# A nanobody against a tail tube protein

A glycine, with no side chain to shield its backbone, sits in a loop at the site this nanobody (VHH) addresses on a Pseudomonadota tail tube protein. All structures and outcomes here come from computation, and none has been measured.

Target: MSSTAYDSYLDDVLAGNITKGDTYYVMLVGSGYTENKGTHTKRSDITSEVSGTGYTAGGQAIVPTFTKDTTNHRVVVTFPQVAWANSTITARKAVYYKRRGGAASADELVCVDDFGADVSTSAGTFTLNATTITINTPA

Starting binder: QVQLVESGGGLVQPGGRLRLSCAASGFTSSILLMQWYRQSPGTERELVAAIHSYYDKTDYGDSVKGRFTISRDNAKTTVYLEMNSLKPEDTATYYCSAVDESGQYWGRGTQVTVSS

Numbering is sequential along each chain, not an antibody scheme. The site includes the target's loop Thr19–Thr23 and the stretch Gln60–Phe66, which passes from loop into strand. Each step is compared with the reference, the best design so far.

## Leu32 to Tyr

The binder's Leu32, in CDR1, rests against the target's Val63. Introduced into the binder, Tyr gives a predicted affinity that is severely compromised. No reliable pose emerges, perhaps because the ring is too bulky here.

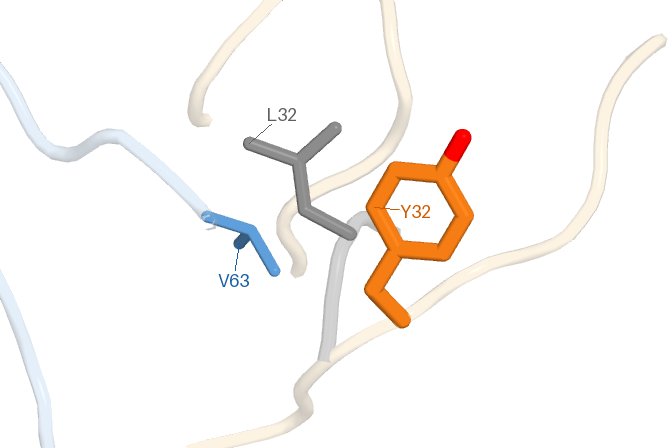
Leu32 to Tyr beside Val63, with the old side chain gray, the new one orange and target residues blue. Only one of the repeated predictions is pictured each time, with dashes for its possible hydrogen bonds; the discussion ignores those that don't recur across predictions.

## Leu32 to Asn, Tyr55 to Trp

Leu32 meets the target's Val63, and Tyr55 in CDR2 meets its Thr65. With these edits, the modelled complex seems much more loosely bound. The pose is uncertain, and either lost hydrophobic contact or added bulk could be responsible.

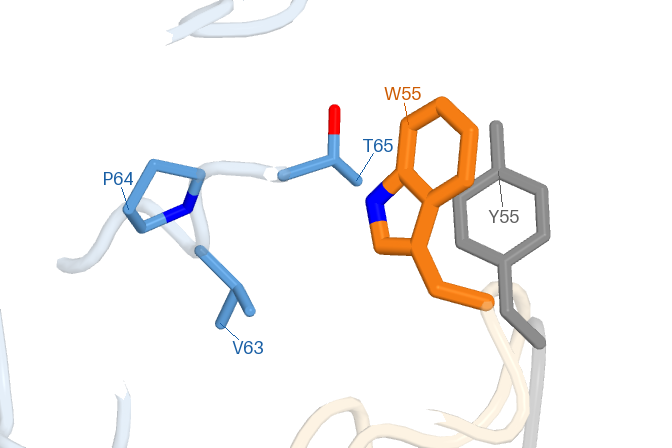
Tyr55 to Trp near Val63, Pro64 and Thr65, laid onto the reference pose.

## Asp59 to Gly, Ser102 to Phe

Asp59 in CDR2 lies against the target's Lys20 and Gly21, while Ser102 in CDR3 grazes its Tyr25. The binder bearing both edits is predicted to stick worse than the reference. Neither new residue holds a steady contact. The pose shifts, bringing framework Leu47 onto the target's Gly101 and letting Lys57 hydrogen-bond to its Thr19, which apparently does not compensate.

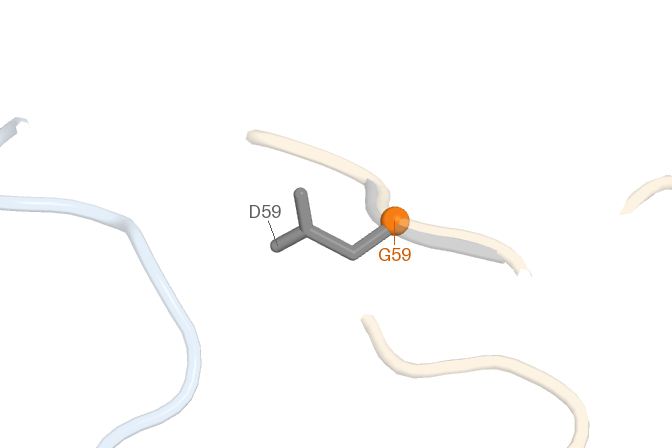
Asp59 to Gly, with the old binder laid onto the new pose and no target residue close enough to draw.

## Leu33 to Phe, Val99 to Ala

Leu33 in CDR1 brushes the target's Gly21, Asp22 and Val63, and Val99 in CDR3 brushes its Thr23 and Ala61. The prediction flags a possible large affinity loss. The variant has no dependable pose, so size may matter even at these light contacts.

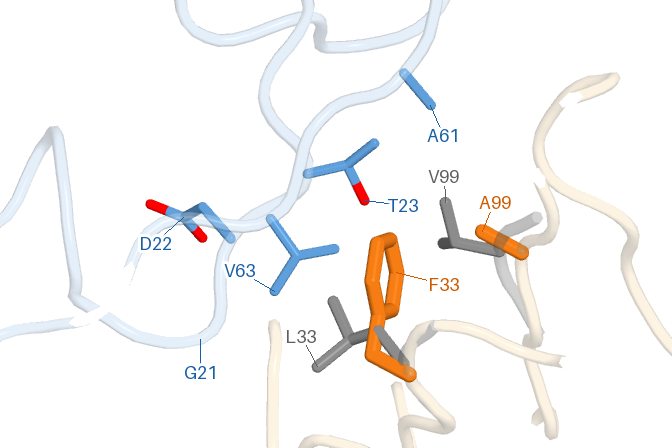
Leu33 to Phe and Val99 to Ala near Gly21, Asp22, Thr23, Ala61 and Val63, laid onto the reference pose.

## Leu32 to Glu, Ser102 to Arg

Leu32 sits on the target's Val63, and Ser102 skims its Tyr25. Together, the edits give a compromised predicted affinity. Glu32 still reaches Val63, but Arg102 finds no stable partner. Leu47 gains contact with the target's Gly101, and Val99 with its Ala61. A charge beside hydrophobic Val63 may be costly, though neither edit is isolated.

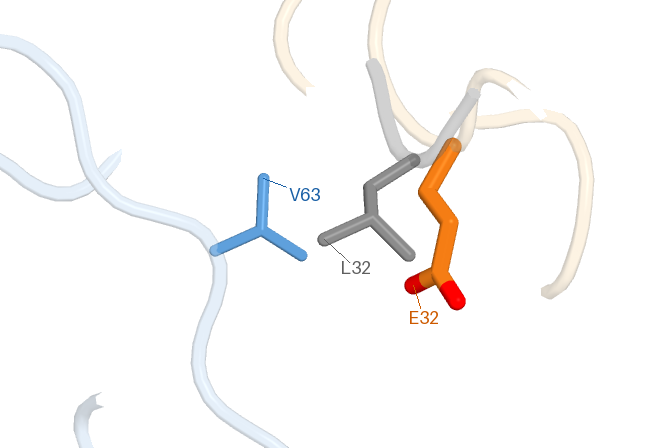
Leu32 to Glu beside Val63, with the old binder laid onto the new pose.

## His52 to Phe, Gln104 to Leu

His52 in CDR2 touches the target's Val63, and Gln104 in CDR3 both presses on and hydrogen-bonds to its Thr23. With these edits, the modelled complex seems far more loosely bound. No trustworthy pose results. Leucine cannot make that side-chain hydrogen bond, which may be part of the cause.

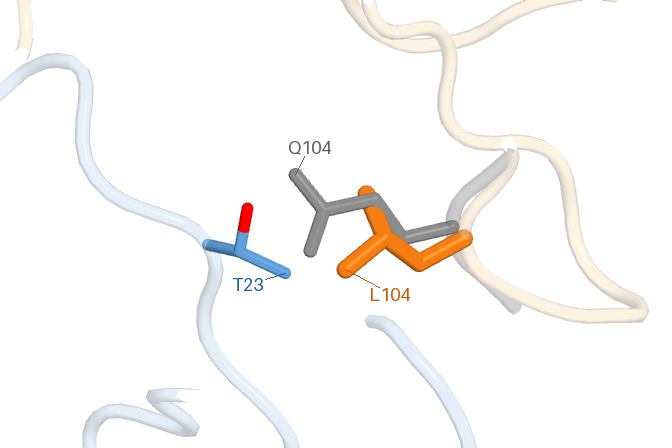
Gln104 to Leu beside Thr23, laid onto the reference pose.

## His52 to Asn

His52 leans on the target's Val63. The binder bearing Asn is predicted to stick much worse than the reference. Its placement is uncertain, suggesting that the ring helps seat this particular design.

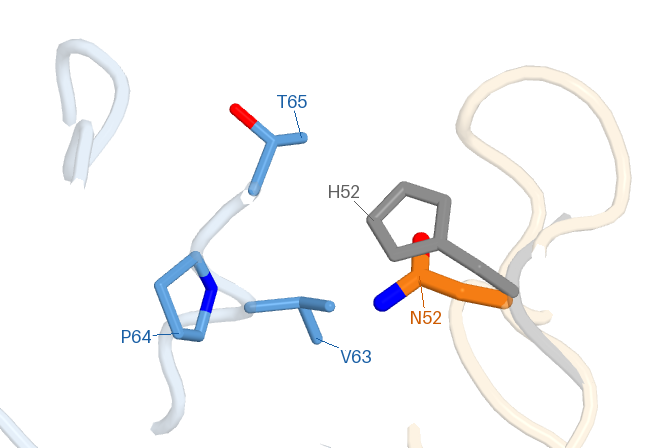
His52 to Asn near Val63, Pro64 and Thr65, laid onto the reference pose.

## Asp59 to Tyr, Glu101 to Thr

Asp59 meets the target's Lys20 and Gly21, while Glu101 in CDR3 only skims its Gln60 and Ala61. The prediction flags a possible affinity gain, and this variant becomes the reference. Tyr59 lies against Thr19 and Gly21, Thr101 forms a backbone-to-backbone hydrogen bond with Ala61, and Leu47 gains contact with the target's Asp22. A flat ring plausibly suits the exposed glycine, and backbone pairing may steady CDR3, but their contributions cannot be separated.

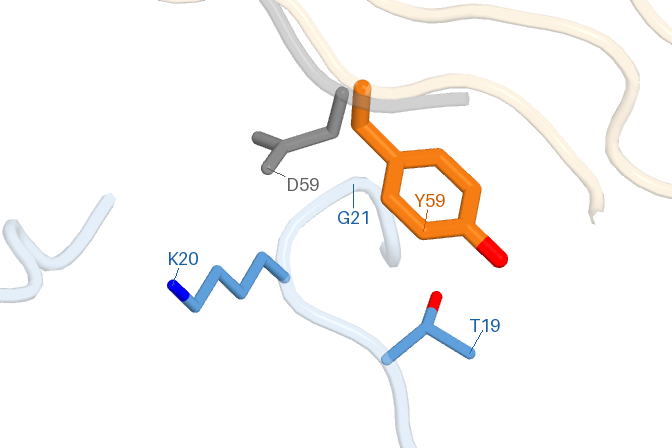
Asp59 to Tyr beside Thr19, Lys20 and Gly21.

## Leu32 to Ile

Leu32 contacts the target's Val63. Introduced into the binder, Ile leaves the predicted affinity roughly conserved, and the reference stays. Ile32 reaches the target's Ala61 as well as Val63, and its similar size and hydrophobicity probably explain the tolerance.

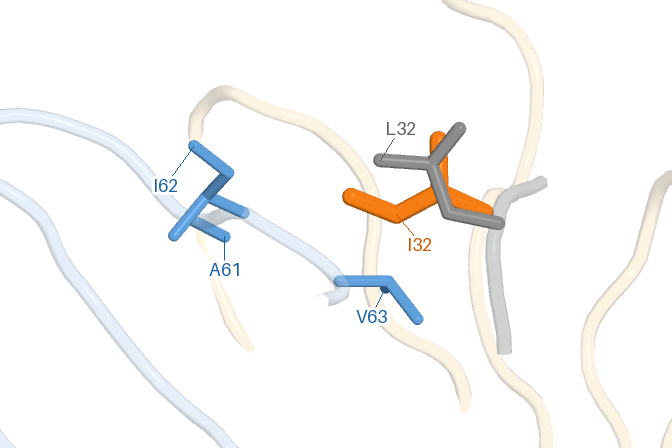
Leu32 to Ile beside Ala61, Ile62 and Val63.

## Asp100 to Met

Asp100 in CDR3 grazes the target's Ala61. With Met, the modelled complex seems more tightly bound, and the edit is carried forward. Met100 touches Ala61 just as lightly, so the contacts do not explain the gain.

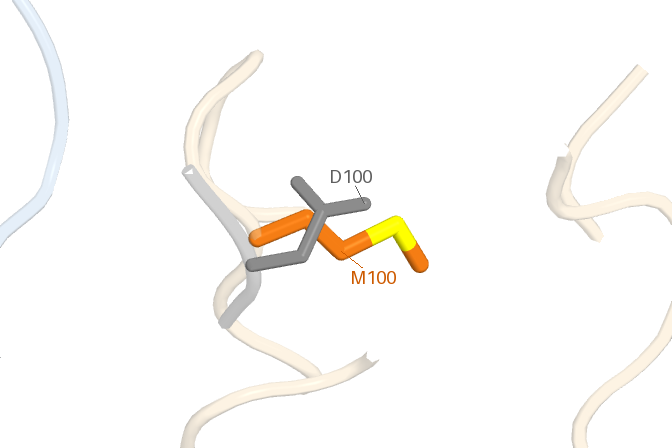
Asp100 to Met, with no target residue close enough to draw.

## Lys57 to Arg, Gly103 to Arg

Lys57 in CDR2 has no steady target contact in the reference, and Gly103 in CDR3 brushes the target's Tyr25. The binder bearing both arginines is predicted to stick far worse. Arg57 hydrogen-bonds to the backbone of the target's Phe66, and Arg103 still only brushes Tyr25. These contacts leave the loss unexplained, though replacing glycine might strain CDR3.

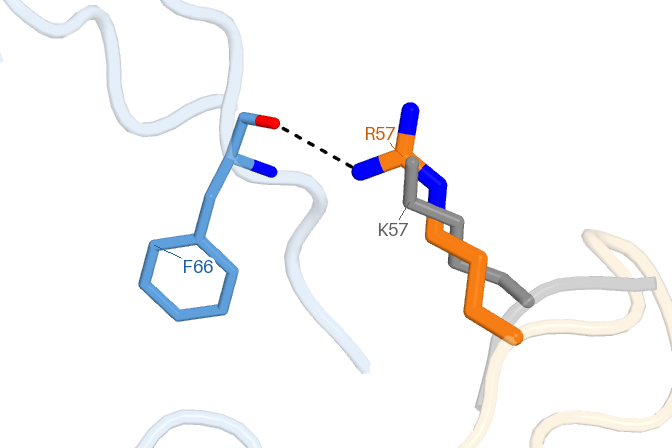
Lys57 to Arg beside Phe66.

## Gln35 to Ser, Tyr59 to Phe

Gln35 in CDR1 hydrogen-bonds to the target's Thr23 and Gly21 backbone, while Tyr59 covers its Thr19, Lys20 and Gly21. The prediction flags a possible large affinity loss. Phe59 keeps those contacts, but Ser35 holds none. Leu47 also loses the target's Asp22, and Ala50 in CDR2 loses its Gly21. Serine is probably too short to anchor this loop, although the missing tyrosine hydroxyl could also matter.

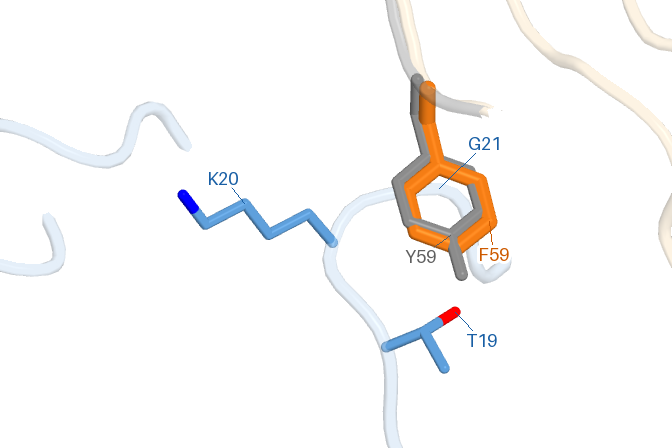
Tyr59 to Phe beside Thr19, Lys20 and Gly21.

## Leu32 to Ile, His52 to Asn

Leu32 and His52 both rest on the target's Val63. Introduced together, the edits give an improved predicted affinity, and both enter the reference. Ile32 spans the target's Ala61, Ile62 and Val63, Asn52 keeps the Val63 contact, and Tyr54 in CDR2 gains contact with its Thr65. Earlier, Ile32 alone was neutral and Asn52 alone very unfavorable. They may fit jointly around Val63, or the intervening edits at 59, 100 and 101 may make Asn52 acceptable.

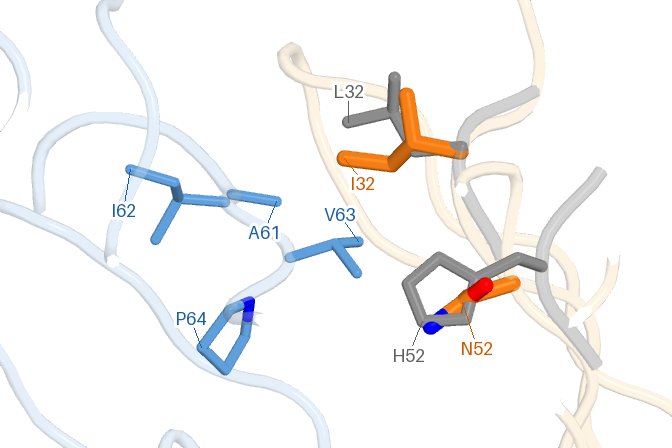
Leu32 to Ile and His52 to Asn beside Ala61, Ile62, Val63 and Pro64.

## Ile32 to Trp, Gln35 to Thr

Ile32 lies along the target's Ala61 to Val63, and Gln35 hydrogen-bonds to its Gly21 and Thr23. With these edits, the modelled complex seems much more loosely bound. No convincing pose forms. Both crowding at 32 and a shortened reach at 35 would fit the earlier steps.

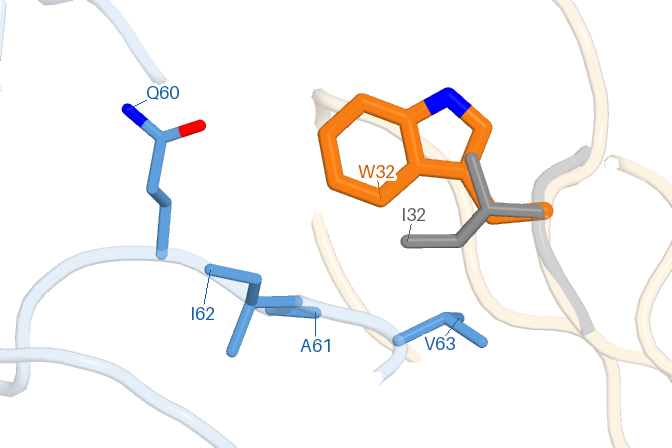
Ile32 to Trp near Gln60, Ala61, Ile62 and Val63, laid onto the reference pose.

## Ala50 to Pro, Val99 to Ile

Ala50 sits against the target's Gly21, and Val99 against its Thr23. The binder bearing both edits is predicted to stick far worse than the reference. The pose is unresolved: proline may distort the backbone, or isoleucine may overfill a snug contact.

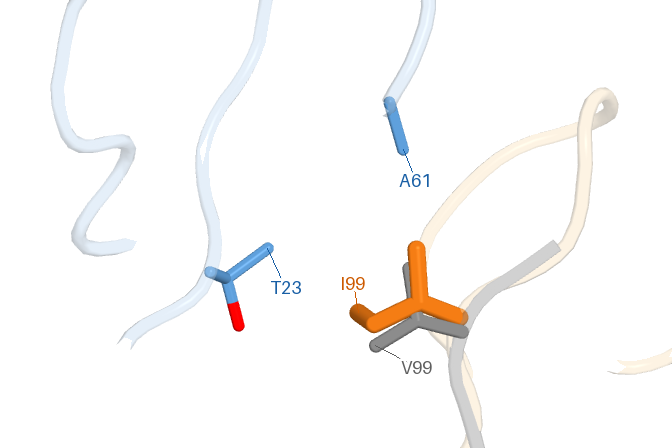
Val99 to Ile near Thr23 and Ala61, laid onto the reference pose.

## The resulting design

The best design carries Leu32 to Ile, His52 to Asn, Asp59 to Tyr, Asp100 to Met and Glu101 to Thr. It is predicted to bind far better than the starting binder, with a confidently modelled interface.

Final binder: QVQLVESGGGLVQPGGRLRLSCAASGFTSSIILMQWYRQSPGTERELVAAINSYYDKTYYGDSVKGRFTISRDNAKTTVYLEMNSLKPEDTATYYCSAVMTSGQYWGRGTQVTVSS

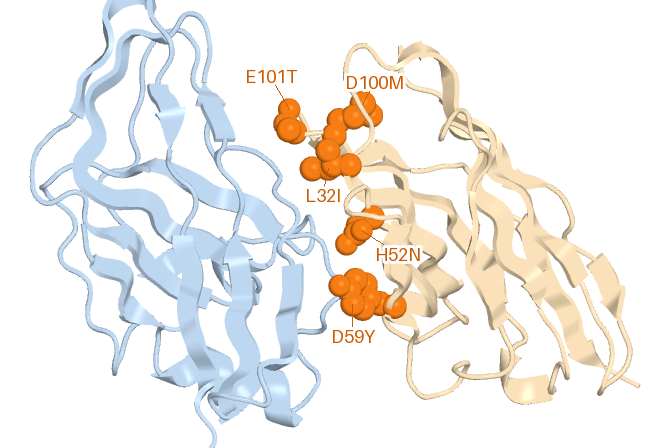
The whole final complex, with the target pale blue, the binder pale orange and the changed side chains as orange spheres.

## What this target wants

At the target's Lys20–Thr23 loop, the predictions favor the binder's Gln35 and Gln104 as hydrogen-bond partners, an aromatic Tyr59 over Gly21, and close aliphatic contact from Leu47, Ala50 and Val99. Along the target's Ala61–Thr65, they favor a medium-sized aliphatic residue at binder position 32, Asn52 in the company of the other retained edits, Tyr54 against Val63 and Thr65, and backbone pairing from Thr101 to Ala61. Met100 is favored for unclear reasons.

The predictions disfavor aromatic or polar residues at 32, shorter side chains at 35, Asn52 alone in the starting binder, proline at 50 and bulky replacements at 102 or 103. Apart from Tyr32 and Asn52, these warnings come from paired edits and remain tentative.